User: The target is a bacterial RusA family crossover junction endodeoxyribonuclease. Where does this antibody Fv sit on it?

Target: MTSAVWDKRTFLRKILDKDDATVALVFEVPGDPKPYSPAKKGPFGWYDPRSPEKETARWYFRVQYSLPPIRKAVAVGFVFEMPIPKSWSKKKRKAAANGEMPHQTKPDIDNLIKLIADCMKGIVLRDDNQIAKLSPEPVKKYSEKPKTTIWVTEL

Starting design: VH: QVQLVQSGAEVKKPGASVKVSCKASGYDDDDALLHWVRQAPGQGLEWMGETLLWTDKPTYNEKFKGKATMTRDTSTSTAYMELSSLRSEDTAVYYCTIRNLRRFRLNYWGQGTLVTVSS VL: DIVMTQTPLSLSVTPGQPASISCRSSQSLLDDDMGNMLEWYLQKPGQSPKLLIYKASNRASGVPDRFSGSGSGTGFTLKISRVEAEDVGVYYCFQLKFRPLTFGGGTKLEIK

The predicted pose of the binder on its target:
């Protein structure tokens, strides 16, 4: 079975063809996707080890979204483009880049979703409890240019 | 080191267009904002809009929608701002500036491009 | 649009003396994760603006420690502990929380 190369335009076309009359808002966060991590104990008490990543991601959302937070229920889609390990052979890295290898290592996709959803709260969404549906299906895949793409559709 | 080099001064008649360039040498990150800022003679700074370098999407200050068009040639790391239907009140120095979103303490400005619109 | 109001409009200072510039925003610039989304710039005569302070209180690269920023929410202050001749120019506050991004009207600093 030949793996199709994932393509943003093909993905968006599938969204528009599936009875969705509204145009999705699309956000992009450059850089390696990072997972949620619980608070950790440090020399000065408890801290959030992902505070710098949240700070950066919230900046990316804020520069892309200037309206009041959405108050309605939403469907949210995610594509996490993960870095290809530099230690892999040239052949293996090319196979990963072409979409021929599923991403099956850490971080867990649910922790990736949790971090990004937290970053949208107060900016794009009033609260992440508004996420009633994960659509299109979340994807975690390899890429030569790591980033996260997020679609938000009012229901 | 990062340098933003802008195109030279322009003198235009009312109704003409001008295209200002901003070349970022030594800058290869795609996680930054490139802003355009204008300053009329003797006046303060005014934000015109930005280009998100990771999407190449422009976001305009509403005041300049229809007046300004922001584009980028990624192969040359050059941003452009075109001003259409020039009027005398468009006379200003136009700056490009890069805001790196991961290294907030670093901020780069072009030298400015004077655009003069006169009869 | 967020209005940024600077006071004073101009300031004349004897070298070696302190200076203080105020900036007030029409809405809070404080973000729970990002902190205060407020910057200070200096534009020296004939030059491009230069970043002095980011996130209200952090000095940018290469900025002397006589410059300090303080404040939170809607009220911010830039202080120069001892003004030098090279500090002459126009100081601008700038907010990054809300689009369109907006500058304050500027404060001109001169030497007596």
């Amino acid at each position: 079975m030949t793996s199709a190369v994932w393509d943003k335009r093909t993905f968006l076309r599938k969204i528009l063809d599936k009875d969705d009359a509204t145009v999705a808002l699309v956000f992009e966060v450059p850089g390696d996707p990072k997972p949620y991590s619980p608070a950790k104990k440090g020399p000065f008490g408890w801290y959030d080890p992902r505070s710098p990543e949240k700070e950066t991601a919230r900046w990316y959302f804020r520069v892309q979204y200037s309206l009041p937070p959405i108050r309605k229920a939403v469907a949210v889609g995610f594509v996490f483009e993960m870095p290809i390990p530099k230690s892999w052979s040239k052949k293996k890295r090319k196979a990963a880049a072409n979409g021929e290898m599923p991403h099956q290592t850490k971080p867990d996709i649910d922790n990736l979703i949790k971090l990004i959803a937290d970053c949208m709260k107060g900016i794009v969404l009033r609260d992440d409890n508004q996420i009633a549906k994960l659509s299109p299906e979340p994807v975690k895949k390899y890429s030569e240019k790591p980033k996260t793409t997020i679609w938000v559709t009012e229901l | 080191q990062v340098q933003l080099v802008q195109s030279g001064a322009e003198v235009k008649k009312p109704g003409a267009s001008v295209k200002v360039s901003c070349k970022a040498s030594g800058y290869d990150d795609d996680d930054a904002l490139l802003h355009w800022v204008r300053q009329a003679p003797g006046q303060g700074l005014e934000w015109m809009g930005e280009t998100l370098l990771w999407t190449d999407k422009p976001t305009y200050n509403e005041k300049f929608k229809g007046k300004a068009t922001m584009t980028r040639d990624t192969s040359t790391s050059t941003a452009y701002m075109e001003l259409s239907s020039l009027r005398s009140e468009d006379t200003a120095v136009y700056y490009c500036t890069i805001r790196n979103l991961r290294r907030f303490r670093l901020n780069y400005w072009g030298q400015g491009t004077l655009v003069t619109v006169s009869s | 649009d967020i209005v940024m109001t600077q006071t004073p409009l101009s300031l004349s200072v004897t070298p070696g003396q302190p200076a203080s510039i105020s900036c007030r925003s029409s809405q809070s610039l404080l973000d729970d994760d990002m902190g205060n989304m407020l910057e200070w710039y200096l534009q020296k005569p004939g030059q491009s603006p230069k970043l002095l302070i980011y996130k209200a209180s952090n000095r940018a690269s290469g900025v002397p420690d006589r410059f300090s920023g303080s404040g939170s929410g809607t009220g911010f202050t830039l202080k120069i502990s001892r003004v030098e001749a090279e500090d002459v120019g126009v100081y601008y506050c700038f907010q990054l929380k809300f689009r369109p991004l907006t500058f304050g009207g500027g404060t001109k600093l001169e030497i007596k």

Expert: It covers a target helix bearing Arg58, Trp59, Tyr60, Arg62, Val63 and Gln64, and a strand bearing Glu28 and Pro30. All structures and changes in binding here come from computation, not measurement. Binder residues are marked HC (heavy chain) or LC (light chain), unmarked residues are the target's, and numbering is sequential along each chain.

User: What does HC Asp31Phe/HC Lys57Asn do?

Expert: It ranks worse than the start. HC Asp31, in CDR-H1, rests against Pro30 and hydrogen-bonds through its backbone to Tyr60, while HC Lys57, in CDR-H2, grazes Val26. The variant cannot be placed reliably, so contacts do not explain the drop.

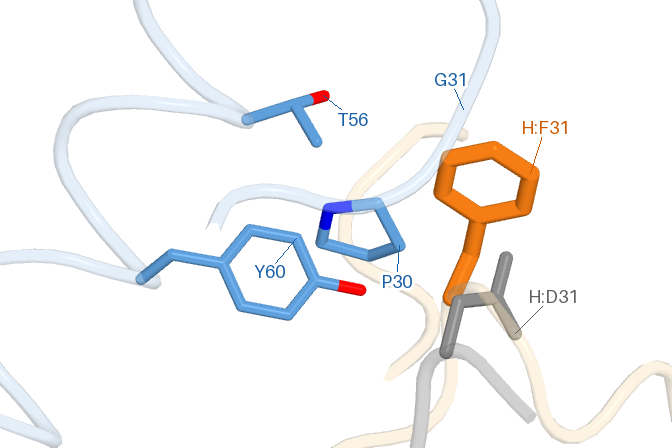
HC Asp31Phe near Pro30 and Tyr60, with the old side chain gray, the new one orange and target residues blue. Each close-up shows one of several predicted models, with close polar atoms joined by dashes; the text follows the consensus of the predictions, so the two can differ.

User: And HC Asp31Tyr/LC Asp33Asn?

Expert: The ranking is about level, and the start remains the running best. HC Tyr31 touches Pro30, Gly31 and Thr56 and hydrogen-bonds to the Pro30 backbone. In CDR-L1, neutral LC Asn33 stays against Arg58 but lacks the aspartate's salt bridge. HC Trp54 also leaves Val63 and Gln64, so gains and losses may cancel.

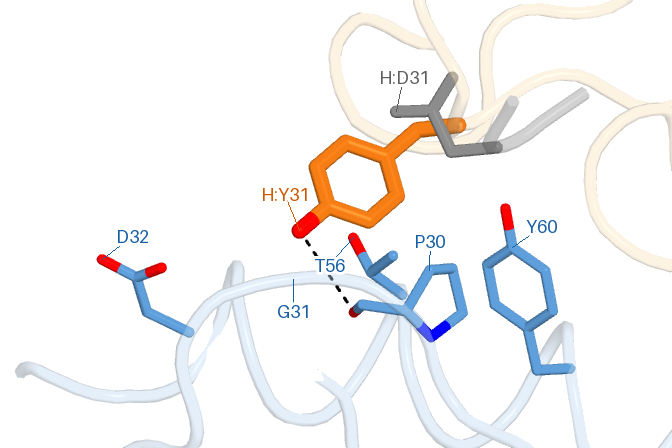
HC Asp31Tyr beside Pro30, Gly31 and Thr56.

User: How about HC Leu52Glu/LC Met34Tyr?

Expert: The modelled interface deteriorates sharply. HC Leu52, in CDR-H2, originally meets Gln64, and LC Met34, in CDR-L1, lies against Trp59. A buried charge or a rigid ring might fit poorly there, but no dependable pose emerges to check this.

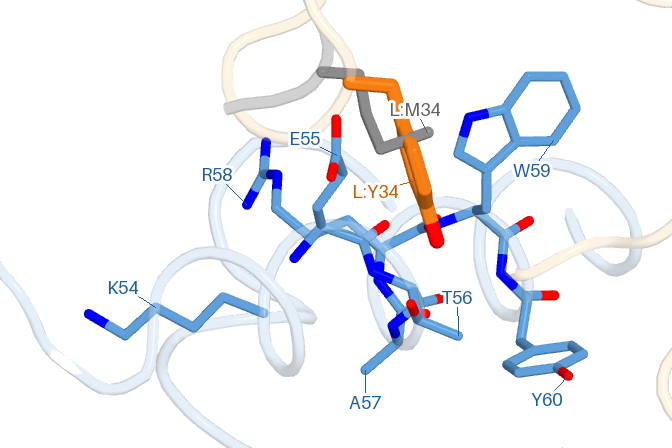
LC Met34Tyr laid onto the starting pose, near Glu55, Arg58 and Trp59.

User: What about HC Leu33Tyr/HC Leu52Tyr/LC Asp33Leu?

Expert: This ranks far lower. Bulky rings replace the leucines near Val63 and Gln64, and the LC Asp33 salt bridge to Arg58 is removed. Crowding is plausible, although the new contacts are uncertain.

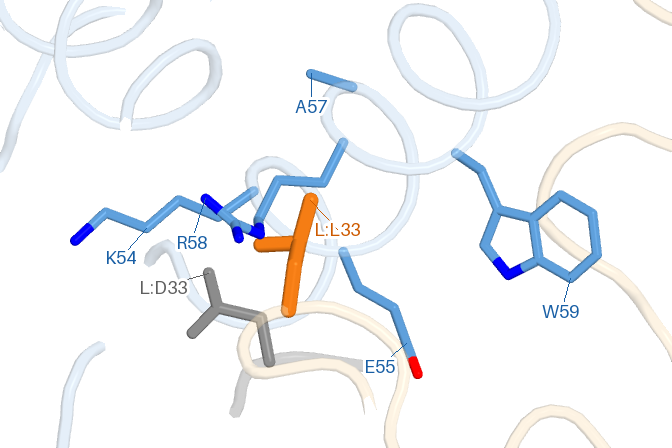
LC Asp33Leu superimposed on the starting pose, near Lys54, Glu55 and Arg58.

User: How does HC Phe104Tyr/LC Asp31Ser/LC Leu96Arg fare?

Expert: It ranks worse. HC Phe104, in CDR-H3, leans on Trp59, LC Leu96, in CDR-L3, brushes it, and LC Asp31 pairs with Arg62. Losing that charge pair or adding polarity near the tryptophan could be costly, but the variant's placement is unresolved.

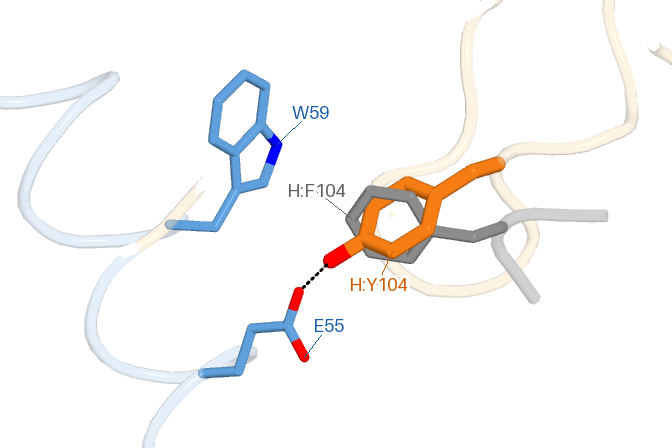
HC Phe104Tyr with Glu55 and Trp59.

User: What happens with HC Lys57Arg/HC Phe104Met/LC Asp33Ile?

Expert: The modelled interface improves greatly, making this the running best. LC Ile33 trades the salt bridge for packing against Lys54, Glu55, Arg58 and Cys119. Long charged side chains have nonpolar stems, which may suit isoleucine. HC Met104 keeps the Trp59 contact, while HC Arg57 finds no steady partner. Elsewhere, HC Leu52 gains Tyr60, and HC Trp54 loses its hydrogen bond to the Glu28 backbone. All three mutations carry forward, with none isolated as the cause.

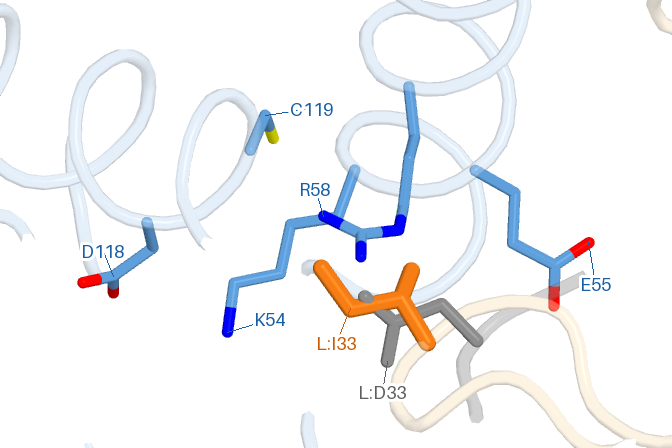
LC Asp33Ile among Lys54, Glu55, Arg58 and Cys119.

User: On that background, what does LC Leu96Gly/LC Arg99Asn do?

Expert: It ranks lower. LC Gly96 gives up the leucine's contact with Trp59 and hydrogen-bonds through its backbone to Arg62. LC Asn99 meets Ser66, whereas the arginine skimmed Val63. New polar contacts, including a salt bridge from HC Glu50 to Arg62, apparently fail to repay the lost packing.

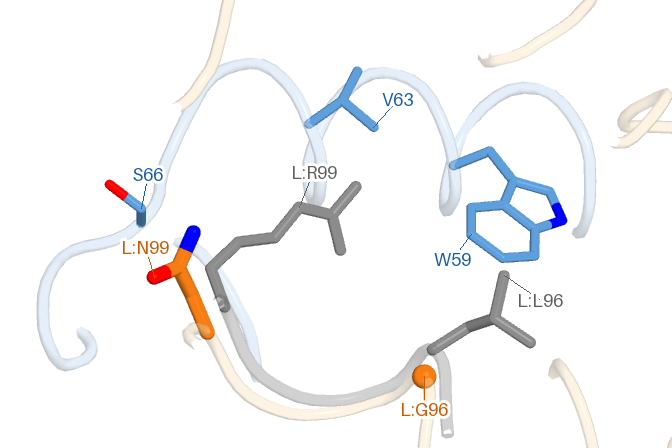
LC Leu96Gly/LC Arg99Asn near Trp59, Val63 and Ser66.

User: And HC Thr59Gly/HC Leu101Phe?

Expert: The variant ranks worse. In CDR-H3, HC Phe101 retains the leucine's contacts with Trp59 and Tyr60 and adds Val63, while HC Gly59 loses a faint touch on Val63. However, HC Leu52 leaves Tyr60 and HC Arg99 leaves Trp59, suggesting that the larger ring or the flexible glycine unsettles its neighbors.

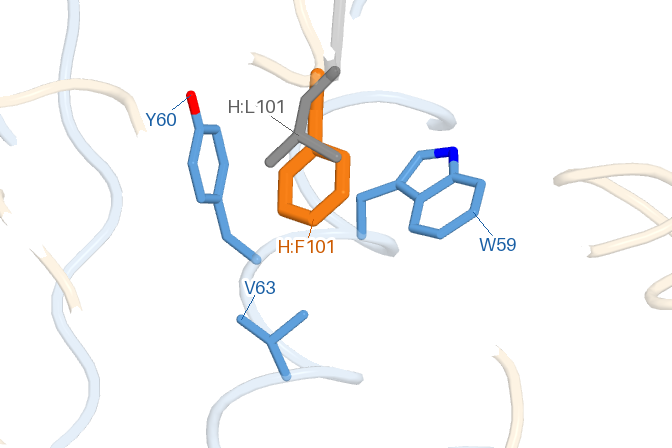
HC Leu101Phe beside Trp59, Tyr60 and Val63.

User: What comes of HC Arg99Gln/HC Arg102Phe?

Expert: It ranks much worse. In CDR-H3, HC Arg99 lies against Trp59, and HC Arg102 touches Thr56 and hydrogen-bonds to the Pro30 backbone. Those contacts or the positive charges may matter, but without a trustworthy pose the cause stays open.

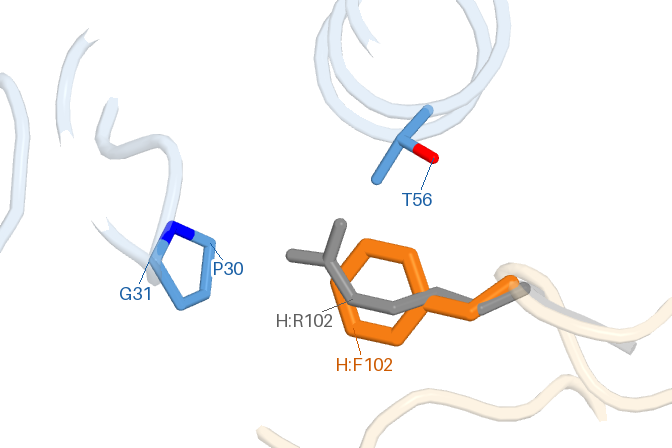
HC Arg102Phe near Pro30, Gly31 and Thr56.

User: How about HC Thr55Asn/LC Lys97Leu?

Expert: This ranks higher, and both mutations join the running best. In CDR-L3, LC Leu97 settles against Arg62, replacing a hydrogen bond from the lysine's backbone. HC Asn55 grazes Trp6 and Gln64, where the threonine had no stable contact. Nearby, HC Arg57 now touches Gln64 and hydrogen-bonds to its backbone, so some of the benefit may be indirect.

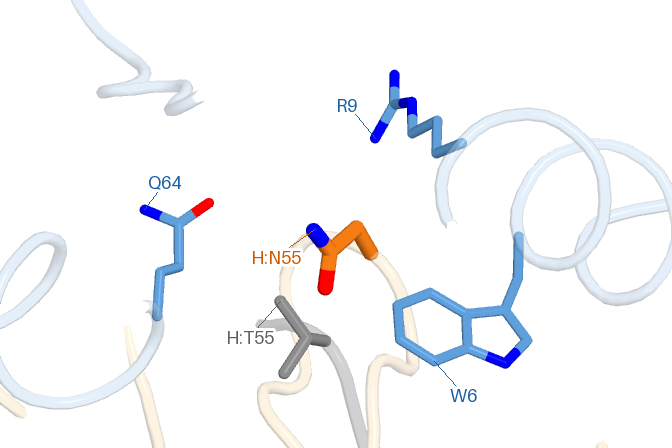
HC Thr55Asn with Trp6, Arg9 and Gln64.

User: What does HC Leu33Trp/LC Asp32Ser do?

Expert: The modelled interface deteriorates severely. HC Trp33 adds Tyr60 to the leucine's contacts with Trp59 and Val63, but HC Trp54 loses Tyr60 and HC Arg57 loses its hydrogen bond. LC Ser32 only brushes Arg58, with which the aspartate formed a salt bridge. Both added bulk and lost charge could contribute.

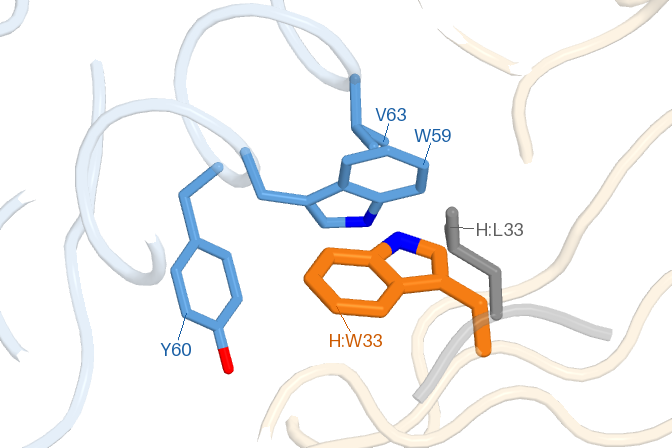
HC Leu33Trp beside Trp59, Tyr60 and Val63.

User: And HC Leu33Ile/LC Asp31Gly?

Expert: It ranks far lower. HC Ile33 keeps Val63 but not Trp59, and LC Gly31 forfeits salt bridges to Arg58 and Arg62. The binder shifts on the target, which suggests that the aspartate helps anchor it, though the isoleucine may share responsibility.

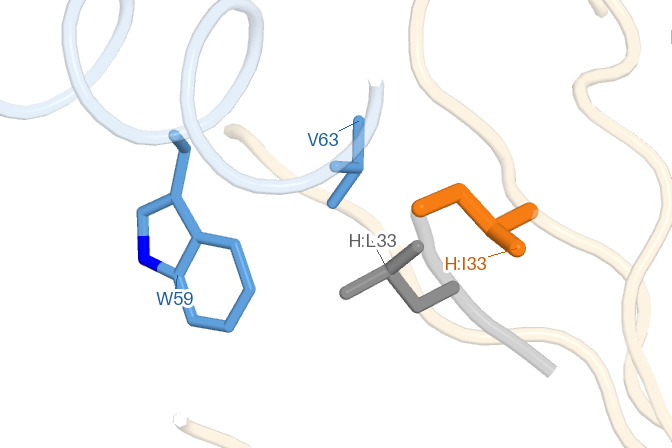
HC Leu33Ile near Trp59 and Val63.

User: How does HC Asp30Tyr/HC Leu52Pro/LC Leu97Phe compare?

Expert: This variant ranks much worse. HC Pro52 scarcely reaches Val63, whereas the leucine fitted against both it and Tyr60. HC Tyr30 loses a slight contact with Tyr60, while LC Phe97 stays on Arg62 and adds a backbone hydrogen bond. HC Arg57 also releases Gln64, perhaps because proline distorts CDR-H2.

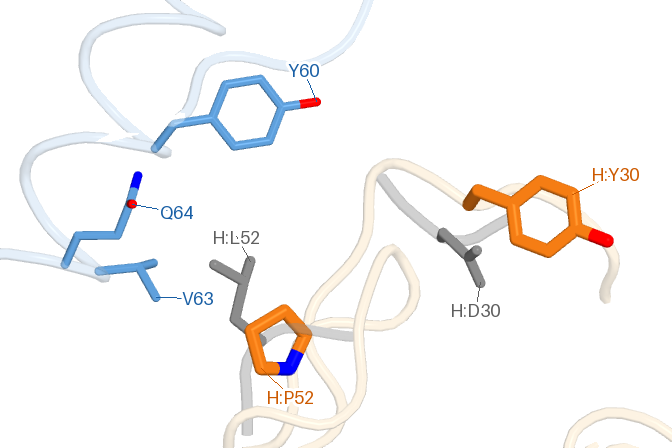
HC Asp30Tyr/HC Leu52Pro with Tyr60, Val63 and Gln64.

User: What about LC Met34Leu/LC Phe98Tyr?

Expert: It ranks better and becomes the running best. LC Leu34 keeps the methionine's contacts with Arg58 and Trp59 and adds Glu55, and LC Asp31 now nestles against Arg58. LC Tyr98, like the phenylalanine, hardly meets Arg62. A snugger CDR-L1 is a reasonable inference, though the two mutations are not separated.

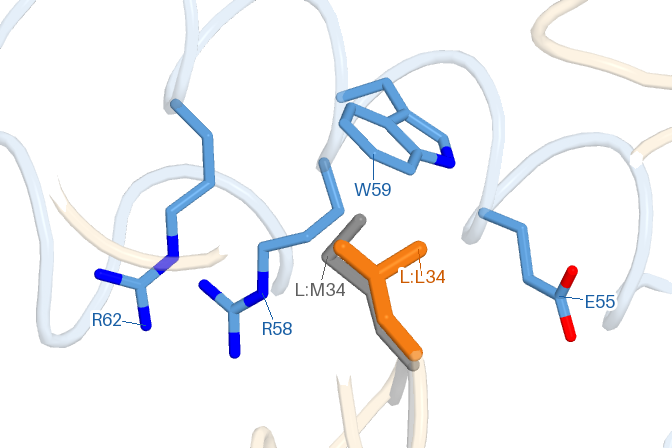
LC Met34Leu among Glu55, Arg58, Trp59 and Arg62.

User: What happens with LC Asp31Tyr/LC Asp32Pro?

Expert: It ranks far worse. Both aspartates form salt bridges with Arg58, and LC Asp31 also pairs with Arg62. The replacements carry no charge, which probably matters, but their position on the target is uncertain.

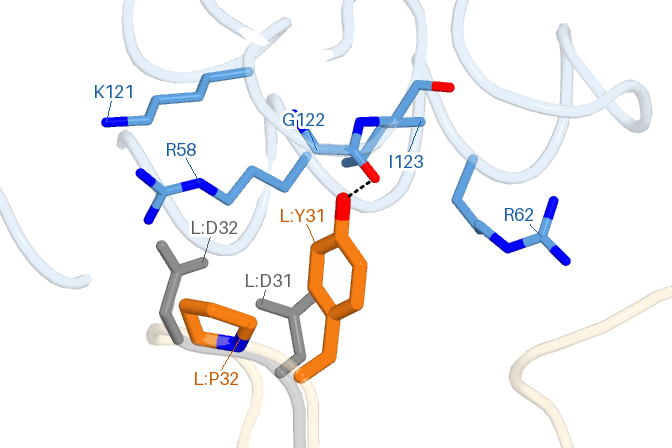
LC Asp31Tyr/LC Asp32Pro near Arg58 and Arg62.

User: Which design ranks highest overall?

Expert: The one combining HC Thr55Asn/HC Lys57Arg/HC Phe104Met with LC Asp33Ile/LC Met34Leu/LC Lys97Leu/LC Phe98Tyr. It ranks far better than the start, and its interface is confidently predicted.

Final design: VH: QVQLVQSGAEVKKPGASVKVSCKASGYDDDDALLHWVRQAPGQGLEWMGETLLWNDRPTYNEKFKGKATMTRDTSTSTAYMELSSLRSEDTAVYYCTIRNLRRMRLNYWGQGTLVTVSS VL: DIVMTQTPLSLSVTPGQPASISCRSSQSLLDDILGNMLEWYLQKPGQSPKLLIYKASNRASGVPDRFSGSGSGTGFTLKISRVEAEDVGVYYCFQLLYRPLTFGGGTKLEIK

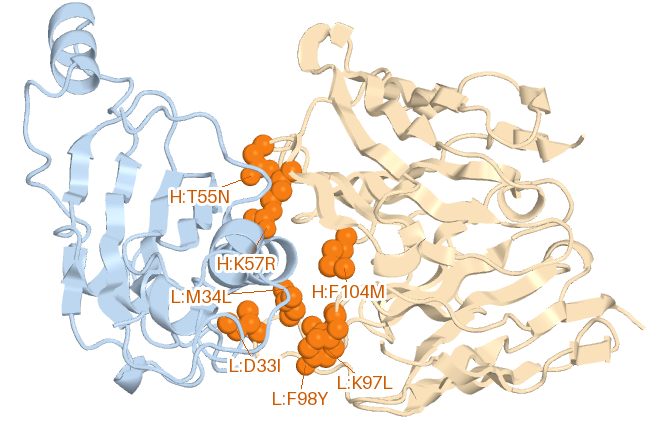
The final complex, with the target pale blue, the binder pale orange and side chains that differ from the start as orange spheres.

User: What does this target want from a binder?

Expert: The predictions favor nonpolar packing along the helix, with acids placed to meet its arginines. LC Asp31 and LC Asp32 supply the charge for Arg58 and Arg62, while LC Ile33, LC Leu34 and LC Leu97 lay aliphatic side chains against the helix's charged residues. HC Leu101, HC Met104, LC Met37 and LC Leu96 surround Trp59. HC Leu33 and HC Leu52 cover Val63, HC Trp54 spans Tyr60 and the strand, and HC Asp31 and HC Arg57 hydrogen-bond to Tyr60 and the Gln64 backbone, respectively.

The predictions disfavor variants that remove those LC aspartates, replace the leucines at HC 33, HC 52, HC 101 or LC 96, or lose HC Arg99 and HC Arg102 together. Because the mutations come in groups, each preference is an inference, but moderately sized aliphatic side chains generally fare better here than added aromatic bulk.